# Nanobody design against a RelE/StbE family toxin

The chemical problem at this site was a mixed one: a binder had to satisfy the backbone of an exposed β-strand while covering helices on which greasy and polar side chains lay side by side. The target was an addiction module toxin of the RelE/StbE family from Pseudomonadota, and the binder was a 118-residue nanobody. All structures and binding outcomes here came from computation, and none was measured.

Target sequence: MAYSIQIKPSAQKDLLKLPPQNQTRLLDAIQTLSVNPRPSGIKKLQEHELYRLRVGDYRIIYAIQDQELLILVATIGHRKDVYRR

Starting nanobody: QVQLVESGGGLVRPGGSLRLSCAASGSSFRIRMMGWYRQAPGKQRELVARINSGGSTKYADSVKGRFTISRDNAKNAVYLQMNSLKPEDTAVYYCNALVDEPFFIFYWGQGTQVTVSS

Predicted complex (target, then binder):
Amino acid sequence: MAYSIQIKPSAQKDLLKLPPQNQTRLLDAIQTLSVNPRPSGIKKLQEHELYRLRVGDYRIIYAIQDQELLILVATIGHRKDVYRR
Amino acid sequence: QVQLVESGGGLVRPGGSLRLSCAASGSSFRIRMMGWYRQAPGKQRELVARINSGGSTKYADSVKGRFTISRDNAKNAVYLQMNSLKPEDTAVYYCNALVDEPFFIFYWGQGTQVTVSS
Repeated sequence: MAYSIQIKPSAQKDLLKLPPQNQTRLLDAIQTLSVNPRPSGIKKLQEHELYRLRVGDYRIIYAIQDQELLILVATIGHRKDVYRR
Repeated sequence: QVQLVESGGGLVRPGGSLRLSCAASGSSFRIRMMGWYRQAPGKQRELVARINSGGSTKYADSVKGRFTISRDNAKNAVYLQMNSLKPEDTAVYYCNALVDEPFFIFYWGQGTQVTVSS
């Protein structure tokens, strides 16, 4: 069973600012969520429905909607940017 | 909005070849990445190959040297040339595409059966 994936506009904007090799690496990782939405090593965040996937120095924050078979990618960011808040 | 239609599946004997095609249709869209996944009975769907808009490819280790992914940007199509087929390659093969319209969305096709058997 495979999930559809949508990437929110703000996450898309941040992704497109990255060097092309990092864009490809992150998109490959995001695509894997469509067939395994809860891979080992993810962290469920305090907010319900949000998960964090680590890809090198980057973090992908996403929601899983199991009934719709849908993954919504909400945030893509470098660990330094996430930790500066 | 975007539909992906696979074709080219079928029954073939071990050592044979097949060519899968996947065409994207719809109005006004840009394809950023296309690829093939496969799912055998009782197994999870797994990546076979993908190609991005810049032509960079990635293959599963189990198909390297035997399968070749290519794309035709003018036709919004992706192809999978499968040579030296083995019974282990038996699966439903699904096309996948990352589309920019107006957001990044990954779409799935409905799949095409490939059976490699004596």

Numbering ran sequentially along each chain, without an antibody scheme. Every substitution was made in the binder, on the best design so far.

## 1. F104M

F104, in CDR3, paired backbones with target I7, packed against I7, Q12, L15 and L16, and hydrogen-bonded to Q12 through its backbone. For F104M, the model expected binding to hold. Methionine kept these contacts, and binder D100 gained a hydrogen bond to target Q12. A flexible nonpolar chain apparently covered the patch about as well as the ring. F104 stayed.

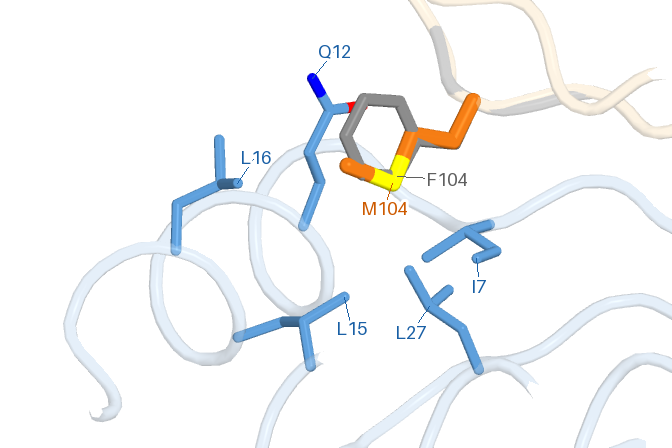
F104M beside target I7, Q12, L15 and L16, with the old side chain gray, the new one orange and target residues blue. Here and below, any dashes link polar atoms that lie close in one sampled model; a bond that most other predictions lack is treated as absent in the text.

## 2. F104W

Tryptophan replaced the same phenylalanine on target I7, Q12, L15 and L16. The substitution was predicted to be highly beneficial. W104 kept the strand pairing and packing partners, though not the backbone hydrogen bond to Q12. Its larger ring probably buried more of the nonpolar patch. It was carried forward.

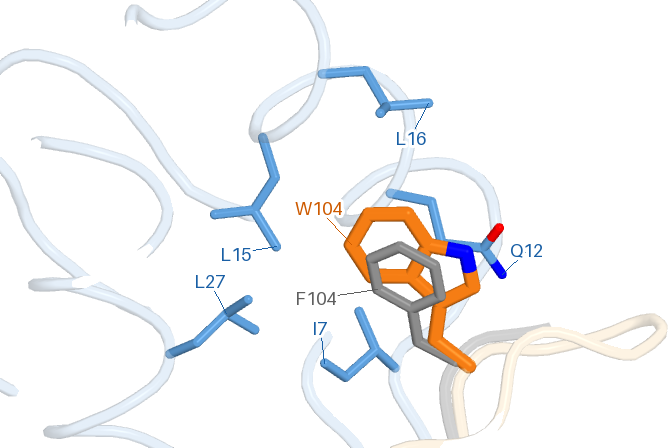
F104W with target I7, Q12, L15 and L16.

## 3. F106Y

F106, also in CDR3, paired backbones with target I5 and rested against I5 and Q31. The model rated F106Y a regression from the best design so far. Tyrosine retained those contacts and added a hydrogen bond to the backbone of target L27, which binder W104 now also touched. Burying the hydroxyl may have cost more than the bond returned. F106 stayed.

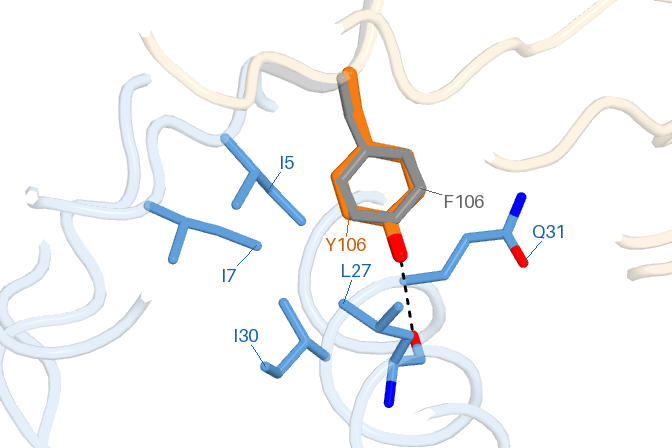
F106Y with target I5, L27 and Q31.

## 4. F103E

F103 in CDR3 lay against target P9. The predicted affinity of the F103E variant came out about even. Glutamate traded that packing for a hydrogen bond to target Q6, plausibly an equal exchange. It was not adopted.

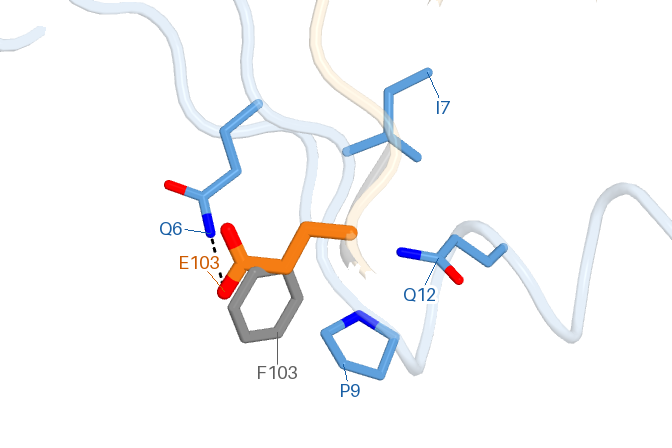
F103E with target Q6 and P9.

## 5. F103I

Isoleucine next replaced the phenylalanine on target P9. The model expected binding to rise, and I103 was kept. It only grazed target I7 and Q12, so the contacts did not explain the gain. Its β-branched side chain may have favored an extended backbone beside W104.

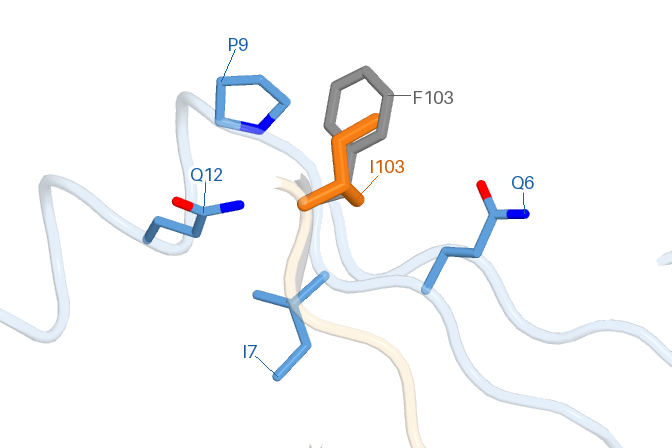
F103I with target I7, P9 and Q12.

## 6. R50H, K58R, P102S and W104S

In CDR2, R50 formed a salt bridge with target D28, and K58 brushed the same residue. In CDR3, P102 skimmed target Q12, while W104 covered I7, Q12, L15 and L16. Together, the substitutions were predicted to be severely detrimental and were dropped. The model could not place the variant reliably. Losing the indole and the salt bridge were plausible causes, but this variant could not separate them.

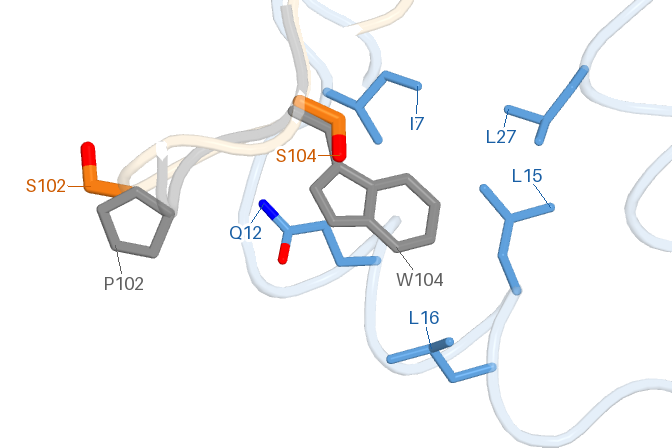
W104S and P102S, overlaid on the earlier design's pose, with target I7, Q12, L15 and L16.

## 7. F106E

F106 paired with target I5 and, in this design, packed against I5, I30 and Q31. F106E was a predicted regression and was set aside. Glutamate preserved the pairing and added hydrogen bonds to target S4, S34 and the I5 backbone, but left I30 and Q31. Packing also shifted elsewhere, with binder M33, Y37 and W108 each losing a contact. In these surroundings, the new bonds apparently did not make up for the ring.

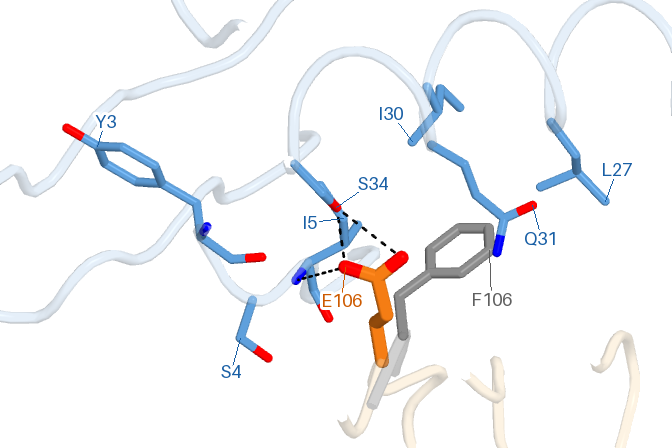
F106E with target S4, I5, I30, Q31 and S34.

## 8. W104F

This variant restored phenylalanine where W104 covered target I7, Q12, L15 and L16, now with I103 alongside. Its computed affinity came out far behind. F104 reached the same residues and regained the backbone hydrogen bond to Q12, and binder I103 touched target P9. The area covered probably mattered more than the number of partners. W104 stayed.

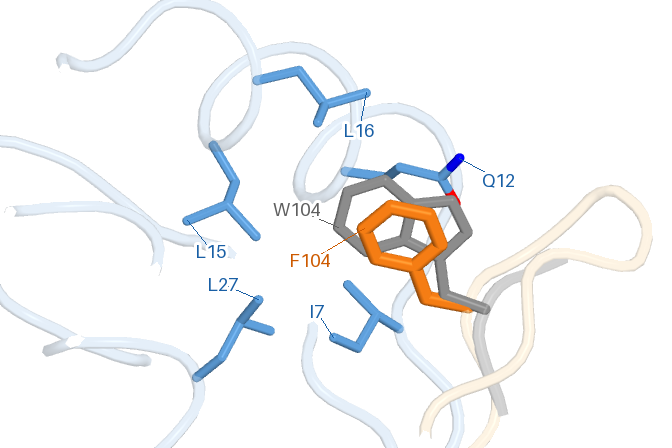
W104F with target I7, Q12, L15 and L16.

## 9. W104Y

Tyrosine took the place of the indole on target I7, Q12, L15 and L16. The model expected binding to fall sharply. Y104 held the strand pairing but lost L16, suggesting that a single ring with a polar tip suited the leucines poorly. It was discarded.

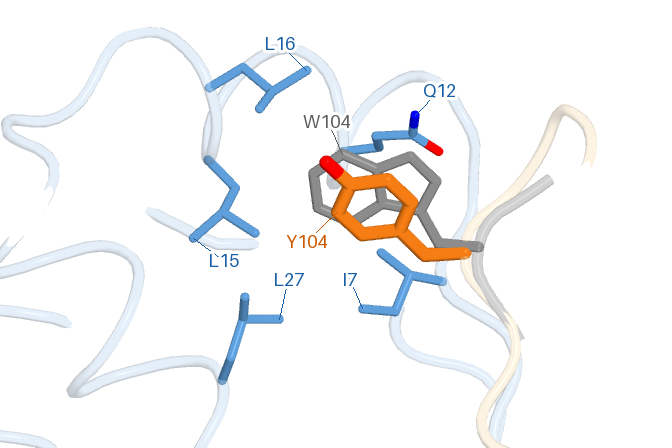
W104Y with target I7, Q12, L15 and L16.

## 10. R50L, L98P, I105V and F106N

R50 formed the salt bridge to target D28. In CDR3, L98 touched target L27, I105 touched Q6, and F106 contacted I5, I30 and Q31. The combination was predicted to be strongly detrimental and was not kept. No dependable bound structure emerged. The lost charge, the lost ring or a proline distorting CDR3 could each have contributed.

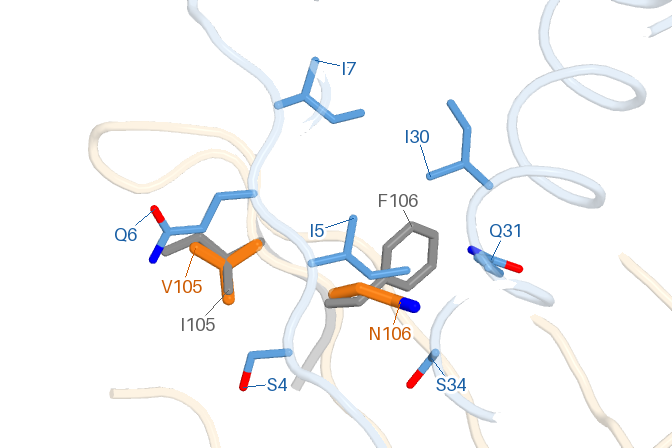
F106N and I105V with target I5, Q6, I30 and Q31.

## 11. I103S

I103 made only glancing contact with target I7 and Q12. The model scored I103S as a step back. Serine made no lasting contact, and it offered neither the bulk of phenylalanine or isoleucine nor the reach of glutamate, which may explain the loss. I103 stayed.

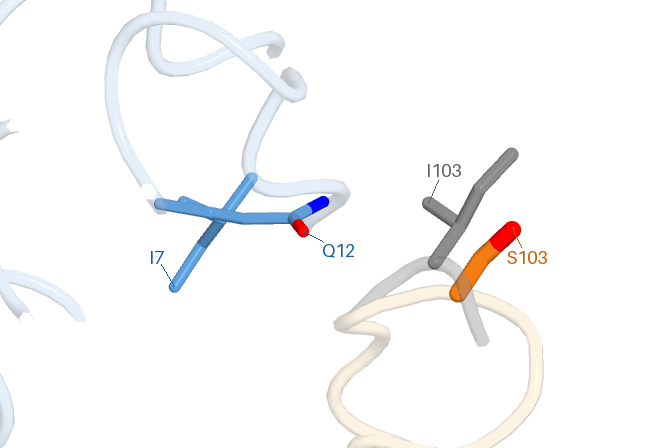
I103S with target I7 and Q12.

## 12. W104S

Serine replaced W104 on target I7, Q12, L15 and L16, this time as the only substitution. Predicted affinity came out far behind. S104 kept its I7 contacts and hydrogen-bonded to Q12, but both leucines were abandoned. New contacts from binder R32 and I103 evidently did not compensate. This substitution alone could have accounted for much of the loss in variant 6, and it was dropped.

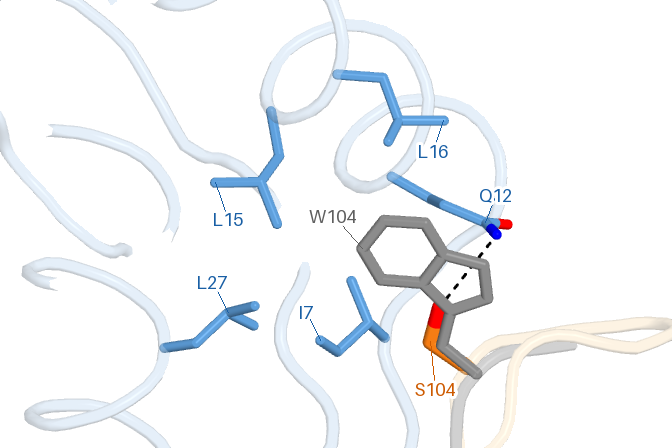
W104S with target I7, Q12, L15 and L16.

## 13. K58L

K58 sat at the edge of contact with target D28. For K58L, the model expected binding to fall. Leucine still brushed D28, while framework W108 exchanged its hydrogen bond to the target Y3 backbone for one to S34. Lysine had probably supplied electrostatic attraction even without a salt bridge. It stayed.

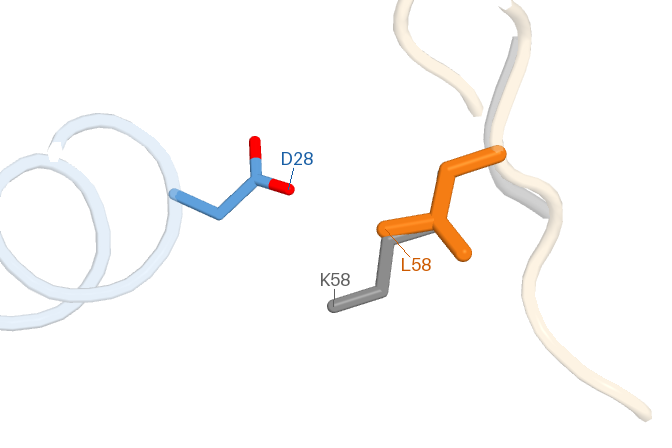
K58L with target D28.

## 14. M33T

M33, in CDR1, packed against target L27. M33T was predicted to be detrimental. Threonine made no persistent contact and was probably too short to reach the helix. Binder W108 also lost its packing on target S34. M33 stayed.

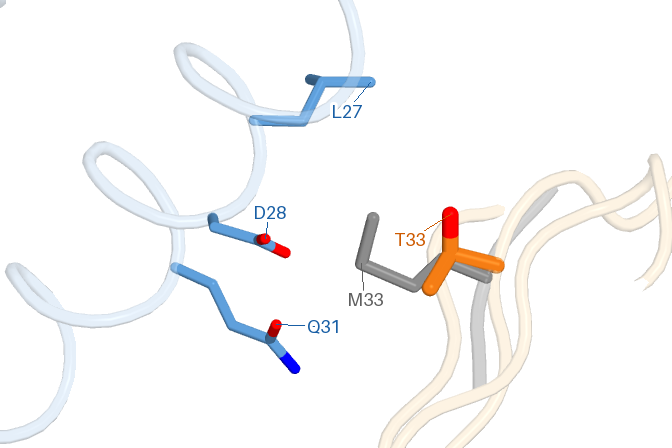
M33T with target L27, D28 and Q31.

## 15. W104I

Isoleucine replaced the tryptophan spanning target I7, Q12, L15 and L16. The model rated this a large regression. I104 contacted only Q12, losing both leucines and even the backbone pairing with I7. Hydrophobicity without reach appeared insufficient, and W104 stayed.

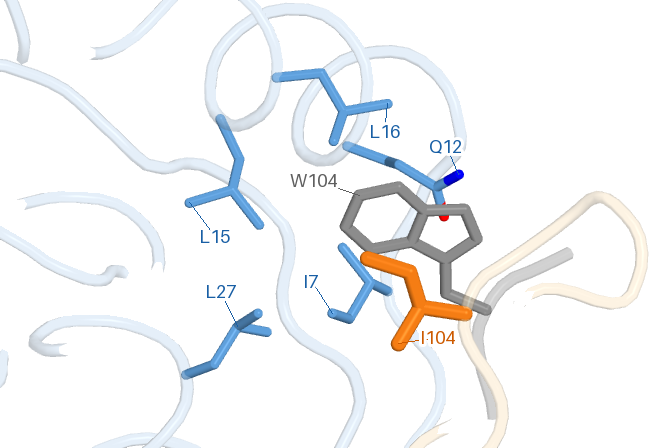
W104I with target I7, Q12, L15 and L16.

## 16. M33R, L98I, I105K and F106E

M33 and L98 both touched target L27, I105 lay against Q6, and F106 contacted I5, I30 and Q31. The predicted affinity of this variant came out ahead, and all four substitutions were carried forward.

R33 kept the L27 packing while adding a salt bridge to target D28 and a hydrogen bond to Q31. I98 shifted onto Q31, and K105 stayed against Q6. E106 retained the I5 pairing and hydrogen-bonded to target Q31, S34 and the I5 backbone. Since F106E alone had lowered predicted binding, the gain apparently needed one or more of its companions, perhaps through a polar network around Q31. No single substitution could be credited.

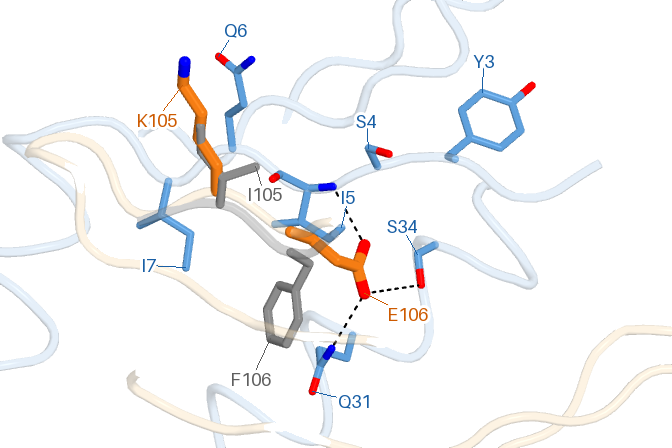
F106E and I105K with target I5, Q6, Q31 and S34.

## 17. E106N

E106 paired with target I5 and hydrogen-bonded to Q31 and S34. For E106N, the model expected binding to fall steeply. Asparagine kept the I5 contacts and touched target S4 but lost both bonds to the helix. Shorter and uncharged, it probably could not bridge strand and helix. E106 stayed.

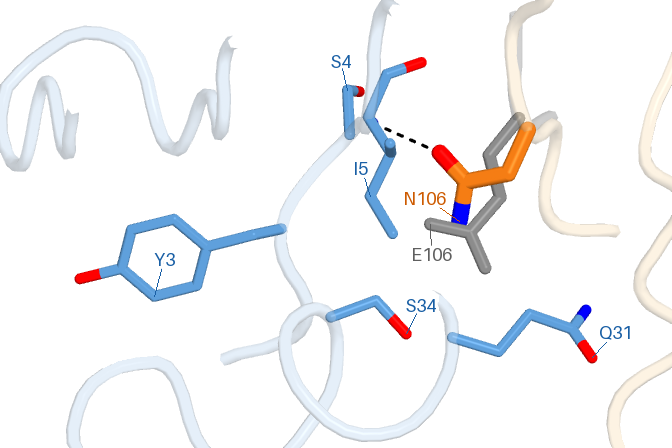
E106N with target S4, I5, Q31 and S34.

## The resulting design

Variant 16 was the best overall, carrying M33R, L98I, F103I, F104W, I105K and F106E. It was predicted to bind far better than the starting nanobody, with a confidently modelled interface.

Final sequence: QVQLVESGGGLVRPGGSLRLSCAASGSSFRIRRMGWYRQAPGKQRELVARINSGGSTKYADSVKGRFTISRDNAKNAVYLQMNSLKPEDTAVYYCNAIVDEPIWKEYWGQGTQVTVSS

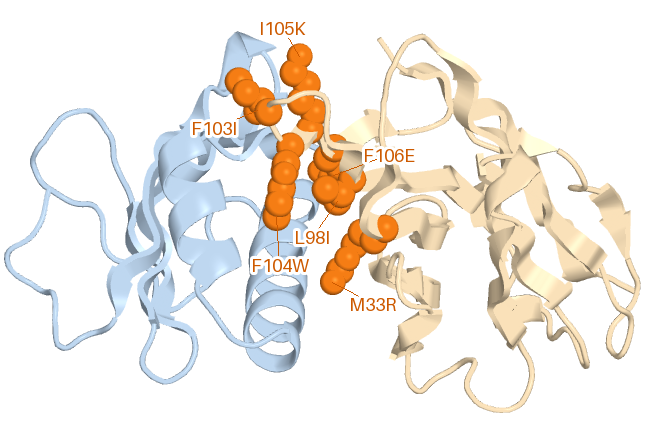
The whole final complex, with the target pale blue, the binder pale orange and side chains that differ from the start as orange spheres.

## What the target wanted from a binder

The predictions favored a CDR3 that paired with the target strand, binder 104 with I7 and binder 106 with I5. The clearest preference was for tryptophan at 104, covering target I7, Q12, L15 and L16. Every smaller residue tried there did much worse. At 103, isoleucine was preferred despite its modest contacts.

At 106, the preference depended on context. Phenylalanine beat tyrosine and glutamate as single substitutions, but alongside R33, I98 and K105, glutamate reached target Q31 and S34 and far outperformed asparagine.

Around target D28, the best model placed positive charge, with salt bridges from binder R33 and R50, although neither arginine was tested alone. Binder N52 and N96 hydrogen-bonded to target T24 and Q31, while framework Y37, R45 and W108 covered the region around target A2 and V35.

The predictions argued against shrinking 104, putting serine at 103 or threonine at 33, replacing K58 with leucine, and counting on an extra hydrogen bond to make up for lost packing.